# A nanobody on the surface of a putative flavodoxin

The binder covers an acidic surface of a putative flavodoxin, made of two helical stretches and the loops leading into them. All structures and outcomes here are computed, and nothing has been measured.

Target: MKVSVAYYSETGNTQELADMLTAALQTEGAEVYETAVSDVDSSEFLDSDLLVFATPATGTEEIDQIEMQAFIDDIASQLSGRKVFLCGTFGWGDGEYMQAWQEAMADLGCQFAHEPFTCLESPDDEAEDKLAEIAKELFRSI

Starting nanobody: DVQLQASGGGSVQAGGSLRLSCVASQNVLGTGLPGWYRQVPGSQRERVALIGRKLTLYAGSVEGRFTISRDNAKNSIYLQMNNLKPEDSAVYYCRAYRNGDYWGQGTQVTVSS

Computed backbone of the complex, before any changes:
């Protein structure tokens, strides 16, 4: 299984989340292309069985509009029917932005390989346990 | 106030080994994905190896040659570096992220051909 992970991170929280997910996927035997969204090669990103987008909340209901949303807009015409997993971090609230984001991605035709994952600030031991389990579940849903 | 002290660097010929140590003044290496980064002057720091409770992550360029480990009783992480190459020459930094970034001062590794 080949997985692409594009992340946007302001404070490092979401990058740490992306690193944990990458470690978990590689433990299951995946080949992972992990990159900051600012450095992404769209052709390599799209050449995978699973597309992962990781970004923090911007406010309560949005994702980053400058880098992550711009990237999604650039590849939007190629997302219909693709298997996707969404994850991210938030600084306060309950991760409410993820519901709106999932709806927007569904409108682009994405098929979700798993329910999204969010955590408060930097991922901790519980997040590590959940991400390890999510990686196993993602392998079963290809 | 958290301090990370990295040590164990030095000069070695290609094919040699070194073991880096990082000790924390508080328990910040026992959670998350603490680990090692390296930097050549003029370049950005690059991820080398990270260690969690269950998970490890290695840069492809060091996989099979480097091993990260942790000793929670000593608030320490280690990087065993085997079969060193000139391309591994860099300043190596340990990092922890727990409600903020904590970086060691770095330790120089120089591998001569």
């Amino acid at each position: 299984m080949k997985v692409s992970v594009a992340y946007y991170s302001e404070t490092g929280n979401t990058q740490e989340l992306a690193d944990m997910l990458t470690a978990a996927l590689q433990t299951e035997g995946a080949e992972v292309y992990e990159t900051a969204v600012s450095d992404v090669d769209s052709s390599e990103f799209l050449d995978s069985d699973l597309l992962v987008f990781a970004t923090p909340a911007t406010g309560t209901e949005e994702i980053d509009q400058i880098e992550m949303q711009a990237f999604i807009d650039d590849i939007a015409s190629q997302l219909s029917g693709r298997k996707v997993f969404l994850c991210g971090t938030f600084g306060w609230g309950d991760g409410e932005y993820m519901q709106a984001w999932q709806e927007a991605m569904a409108d682009l035709g994405c098929q979700f390989a798993h329910e999204p994952f969010t955590c408060l600030e930097s991922p901790d031991d519980e997040a590590e346990d959940k991400l390890a389990e999510i990686a196993k579940e993602l392998f079963r849903s290809i | 106030d958290v301090q990370l002290q990295a040590s164990g660097g030095g000069s070695v010929q290609a094919g040699g080994s070194l073991r880096l140590s990082c000790v924390a003044s508080q328990n910040v290496l026992g959670t998350g994905l603490p680990g090692w980064y390296r930097q050549v002057p003029g370049s950005q720091r690059e991820r080398v190896a990270l260690i969690g409770r269950k998970l490890t992550l290695y840069a492809g360029s060091v996989e099979g040659r480097f091993t990260i480990s942790r000793d929670n009783a000593k608030n320490s992480i280690y990087l065993q570096m085997n079969n060193l190459k000139p391309e591994d020459s860099a300043v190596y930094y340990c990092r922890a992220y727990r409600n903020g970034d904590y970086w060691g001062q770095g330790t120089q590794v120089t591998v001569s051909s």

Numbering runs sequentially along each chain, with no antibody scheme. Every swap is in the binder, and each design is compared with the template, the best design so far.

At the outset, binder L33, L50, L55 and L57 lie along the target helix bearing D19, M20 and A23. Binder R47, R53, K54 and R95 pair with target acids, while binder Y97 reaches target T11, G12 and N13.

## The loop glycines and position 97

Q: Would G52R/Y97F make predicted binding worse or better?

A: Far worse. In CDR2, G52 only grazes target E128, whereas arginine packs against target M20 and forms salt bridges with D125 and E128. In CDR3, F97 lacks the tyrosine hydroxyl and loses the hydrogen bonds to target T11 and N13. Binder R95 also loses its bridge to target E16. New charge pairs do not guarantee a better design.

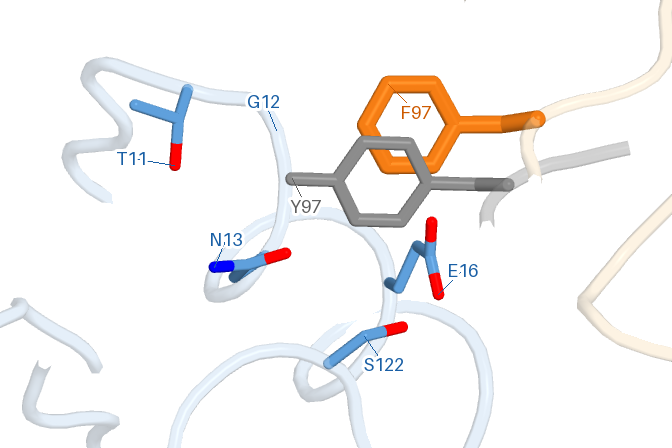
Y97F beside target T11, G12, N13 and E16, with the old side chain gray, the new one orange and target residues blue. The close-ups each come from a single predicted structure, whose polar contacts are dashed; the text counts only contacts that most of the models share.

Q: Is the G32Q/L33V variant expected to bind more tightly than the template?

A: No, far less tightly. In the template's CDR1, G32 skims target E16, M20 and P123, and L33 packs against D19 and M20. The variant has no reliable pose, so its contacts are unknown. Glutamine may crowd the site, or valine may fall short.

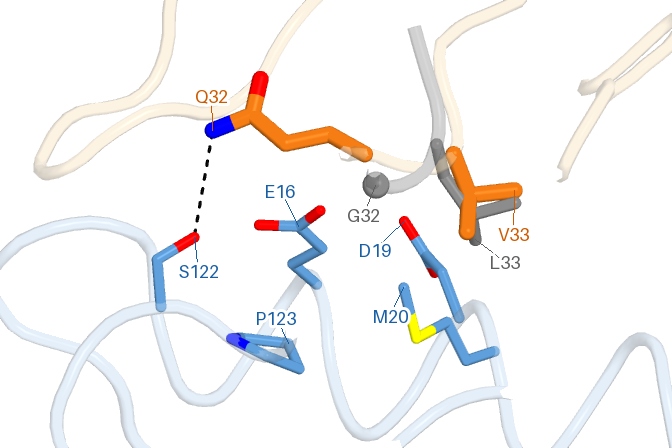
G32Q/L33V near target E16, D19, M20 and P123.

Q: Does G30S/Y97F damage predicted binding?

A: It doesn't; binding improves, and this becomes the template. CDR1 position 30 just brushes target D125 before and after. F97 gives up tyrosine's hydrogen bonds but packs against target T11, G12, N13 and E16. Those bonds appear dispensable, which makes G52R the likelier cause of the earlier loss, though neither swap here is tested alone.

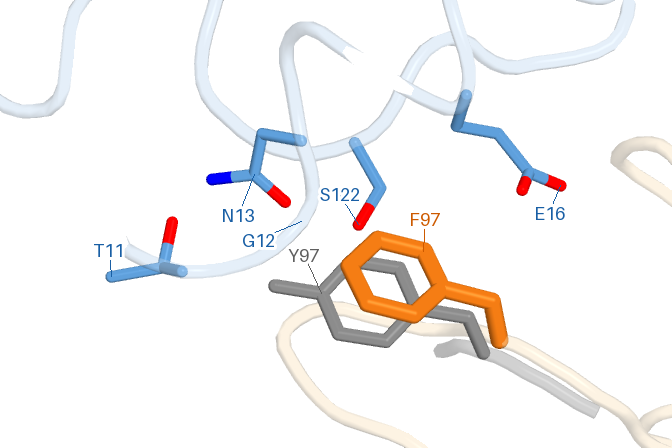
Y97F among target T11, G12, N13 and E16.

## CDR2 and its flanking loops

Q: After L55S/F97S, is the binder predicted to attach better than before?

A: No, less well. L55 in CDR2 packs against target A23, A24 and E128 and makes a backbone hydrogen bond to E128; serine keeps only A23. S97 trades the ring's packing for a hydrogen bond to target E16. Both small polar residues cover less surface, a plausible reason for the drop.

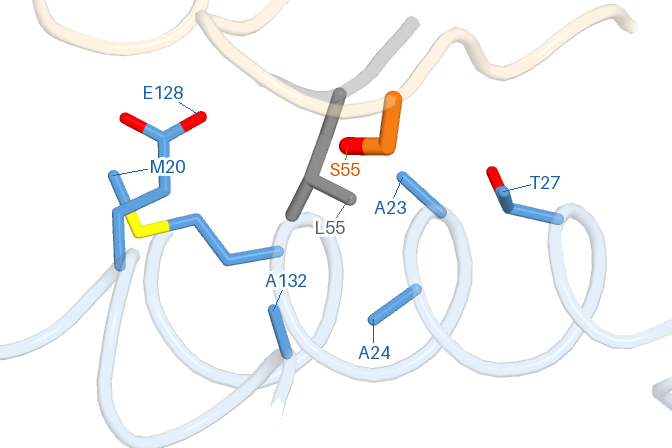
L55S near target A23, A24 and E128.

Q: Would L50F/R53K weaken or strengthen modelled binding?

A: It weakens it greatly, leaving no trustworthy pose. In the template's CDR2, L50 rests on target D19, while R53 hydrogen-bonds to the backbone of target D125 and pairs with D129. Lysine keeps the charge but lacks arginine's broad bonding group, and phenylalanine adds bulk. Either could be responsible.

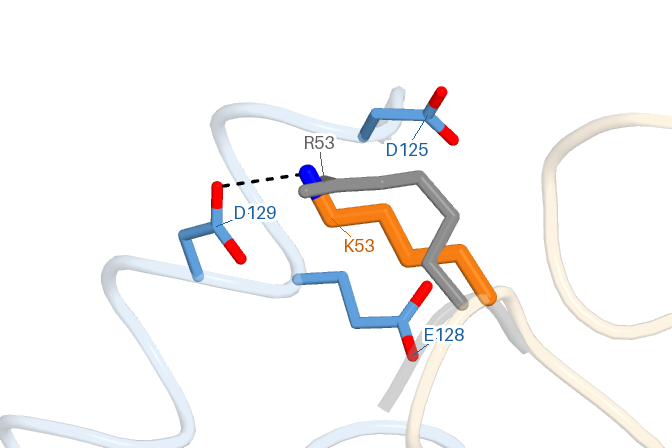
R53K by target D125, E128 and D129.

Q: Does L55G/N99S give tighter predicted binding than the template?

A: No, looser. G55 merely brushes target A23 and T27, giving up leucine's packing and its backbone bond to E128. In CDR3, N99 hydrogen-bonds to target E121 and S122, but serine finds no lasting contact. Small gains nearby, such as binder K54 against target A132, apparently cannot compensate.

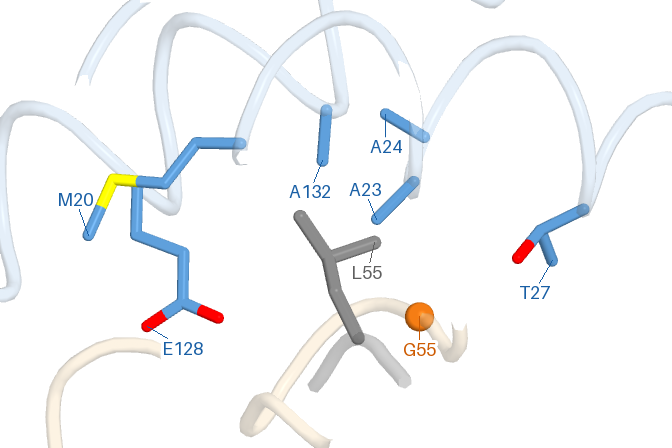
L55G near target A23, A24, T27 and E128.

Q: Is G32L/R95S expected to harm binding?

A: It is; binding suffers badly, and the model cannot place the binder with confidence. Leucine adds a side chain where G32 lies close to target E16, M20 and P123, and serine cannot make the salt bridge from CDR3's R95 to target E16. With G32Q also in an unplaceable design, space at position 32 may be tight.

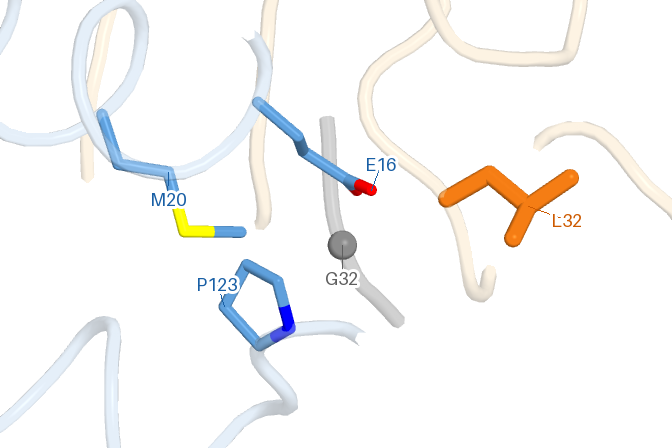
G32L beside target E16, M20 and P123.

Q: With T31S/P34A, does the modelled binder hold on better?

A: No, much less well. T31 only grazes target D125, and S31 has no steady contact; neither does proline or alanine at 34. Elsewhere, binder R95 loses target E16 and F97 loses G12. Direct contacts hardly explain the size of the drop, so these residues may instead support the shape of CDR1.

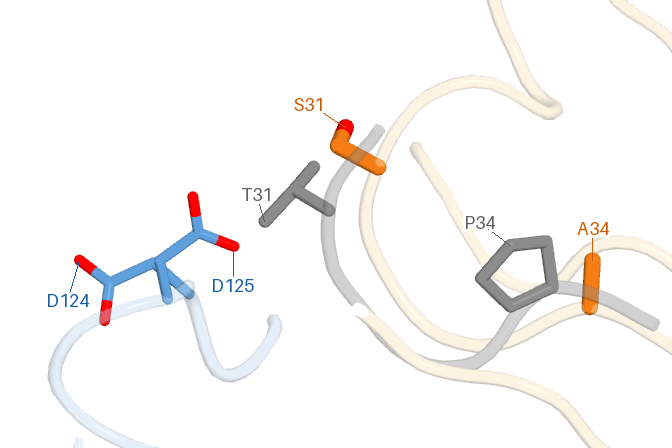
T31S/P34A near target D124 and D125.

Q: Would L55T/R98I leave predicted binding worse or better?

A: Worse. Threonine retains target A23 but loses A24 and E128, and neighbouring binder K54 loses its links to target E128 and D129. In CDR3, R98 only brushes target S122, and isoleucine makes no stable contact. The pattern suggests that leucine's length and nonpolar bulk help seat CDR2.

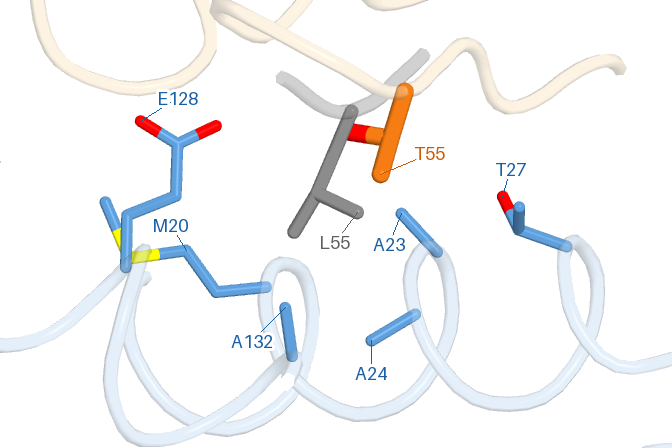
L55T near target A23, A24 and E128.

## The helix face and its acidic neighbours

Q: Is the L33Y/R53G variant computed to bind more tightly than the template?

A: No, far less tightly. Y33 keeps leucine's contacts and adds packing on target A23 and a hydrogen bond to E128. G53 keeps the backbone bond to target E128 but loses D125 and the salt bridge with D129. Losing arginine is the more obvious cost, although a hydroxyl at 33 might also fit poorly.

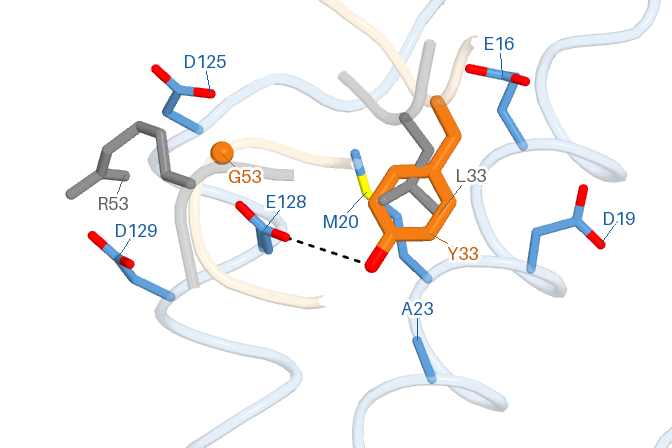
L33Y/R53G with target M20, A23, D125, E128 and D129.

Q: Does T31K/L57W hurt modelled binding?

A: It does, severely. K31 brushes target D125 just as threonine does, forming no salt bridge. In CDR2, L57 packs against target D19, T22 and A23, while tryptophan loses D19. The large ring may sit awkwardly on the helix, or lysine may disturb CDR1.

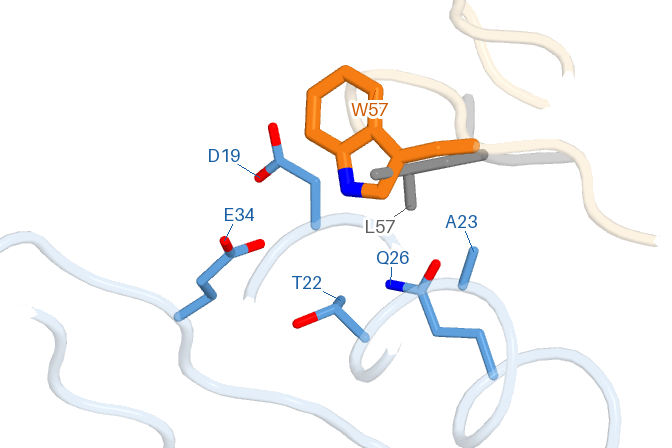
L57W by target D19, T22 and A23.

Q: After L33F/F97L, is attachment predicted to be better than before?

A: Yes, it is better, and both swaps enter the template. F33 keeps the backbone bond to target E16 and extends its packing from D19 and M20 to E16 and A23, suggesting that a nonpolar ring suits this face. L97 keeps target G12, N13 and E16, exchanging T11 for S122. The gain comes despite binder R95 losing its bridge to target E16.

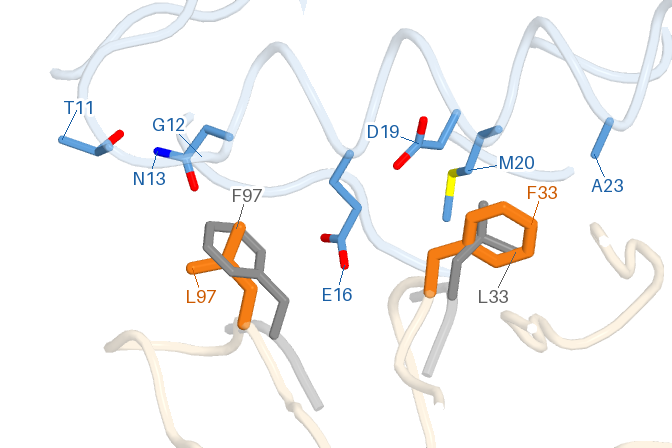
L33F/F97L with target G12, N13, E16, D19, M20 and A23.

Q: Would F33M/L97R lower or raise predicted affinity?

A: It lowers it. M33 keeps the backbone bond to target E16, but its packing shrinks to M20. R97 loses packing on target N13 and S122, while gaining a salt bridge with D19 and a backbone bond to S122. The added charge seems not to repay the lost packing.

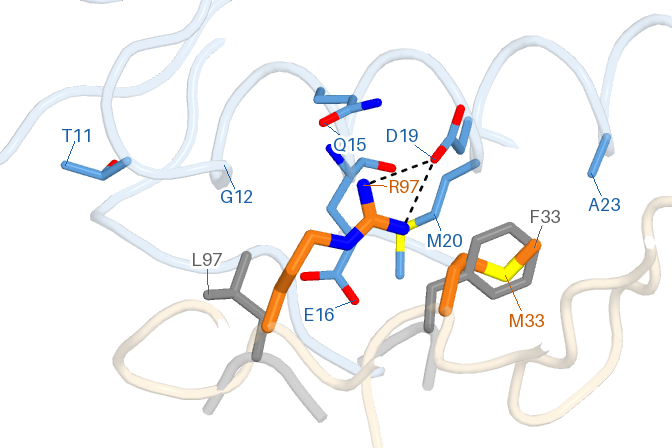
F33M/L97R with target G12, E16, D19 and M20.

Q: Should R53P/L57Y bind more tightly than the template, according to the model?

A: No, much less tightly. P53 packs against target D125 and E128 but loses arginine's salt bridges with D125 and D129. It also has no backbone NH to donate, and the bond to target E128 disappears. Y57 leaves target D19 and A23 for T22 and Q26. Both changes plausibly loosen CDR2.

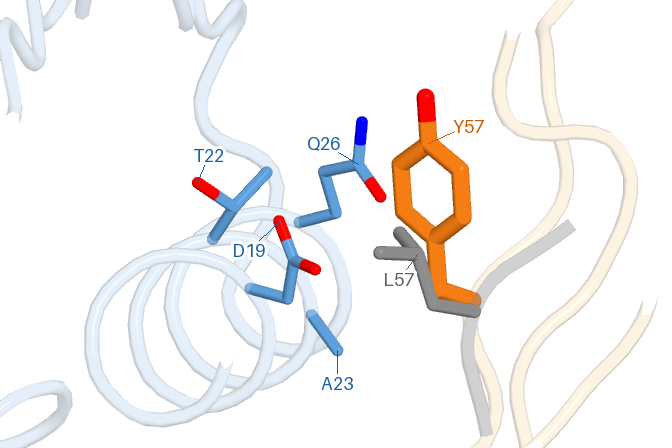
L57Y near target D19, T22, A23 and Q26.

## The loop-side edge and CDR2

Q: Is L97I/D101Y predicted to impair binding?

A: It isn't; binding improves, and the template takes both swaps. I97 keeps target G12 and E16 but loses N13 and S122. In CDR3, D101 has no steady contact, whereas tyrosine packs against target T11 and G12 and hydrogen-bonds to Q15. Binder N99 gains bonds to target N13. The new ring, and one less negative charge facing an acidic target, probably help, though their share is not isolated.

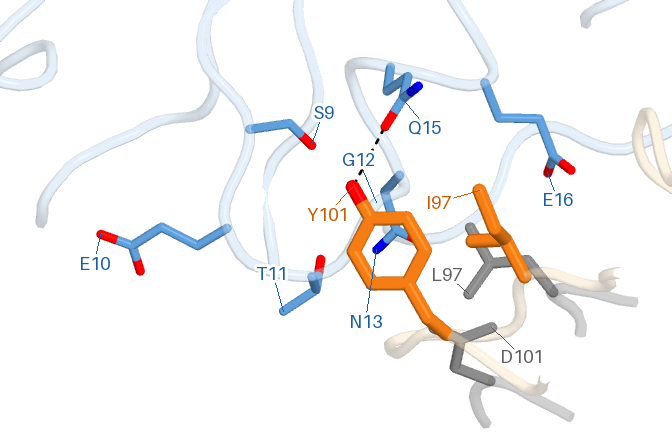
L97I/D101Y with target T11, G12, N13, Q15 and E16.

Q: With G52F/L55G, is the binder expected to attach better?

A: No, far less well, and no dependable pose emerges. The design puts a ring where G52 skims target E128 and removes the leucine that covers target A23 and A24. Together with G52R, it suggests little room at position 52, but L55G has also appeared in a weaker design.

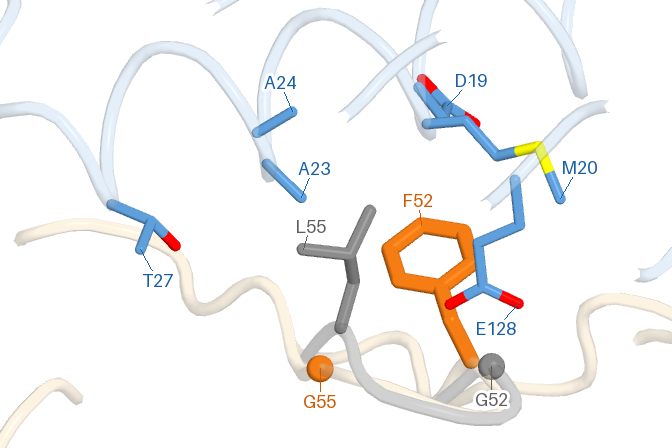
G52F/L55G near target M20, A23, A24 and E128.

Q: Would T56I/I97F make computed binding worse or better?

A: Far worse. CDR2 position 56 only grazes target A23 with either residue. F97 leaves target G12 and E16 for S122, and binder N99 loses its bonds to target N13 and its packing on E121, although R95 regains target E16. Phenylalanine was accepted at 97 earlier, so it may fit poorly now that F33 and Y101 are present. T56I could also contribute.

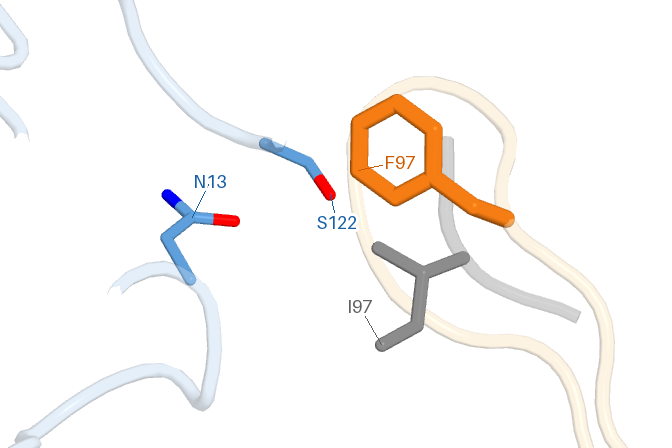
I97F near target N13 and S122, with the old binder laid onto the new pose.

## What this target wants

The best design carries G30S/L33F/Y97I/D101Y. Its predicted binding is far better than the start's, and its interface is modelled with confidence.

Final nanobody: DVQLQASGGGSVQAGGSLRLSCVASQNVLSTGFPGWYRQVPGSQRERVALIGRKLTLYAGSVEGRFTISRDNAKNSIYLQMNNLKPEDSAVYYCRAIRNGYYWGQGTQVTVSS

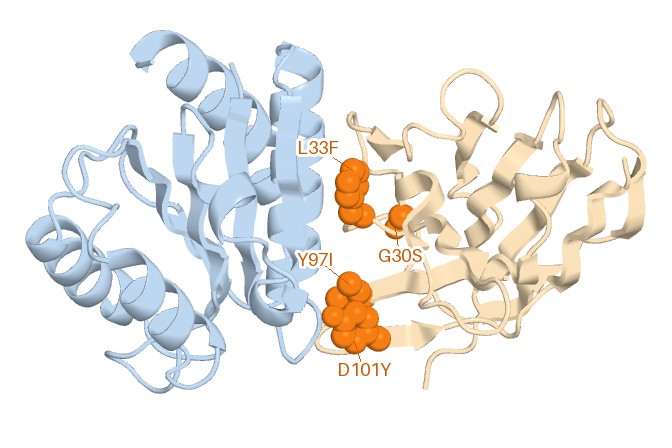
The final complex, with the target pale blue, the binder pale orange and side chains that differ from the start as orange spheres.

The predictions favor nonpolar cover on the target helix from E16 to A24: phenylalanine at binder position 33 and leucines at 50, 55 and 57. Around that cover, they favor keeping binder R53 against target D125 and D129, with backbone bonds from binder 53 to 55 reaching target E128. Framework R47, never swapped, pairs with target D19 and E34.

In CDR3, they favor a medium-sized nonpolar residue at 97, asparagine at 99 to bond with target N13, E121 and S122, and tyrosine at 101 over target T11 and G12. Between them, binder G100 makes a backbone bond to target T11.

They disfavor replacing the binder's glycines at 32 and 52, shrinking L55, removing R53, putting large rings at 57, or altering T31 and P34. Since every swap comes with a partner, these are inferences from pairs. Even on this acidic surface, added positive charge brings no predicted gain in the designs tried, and close packing looks like the better guide.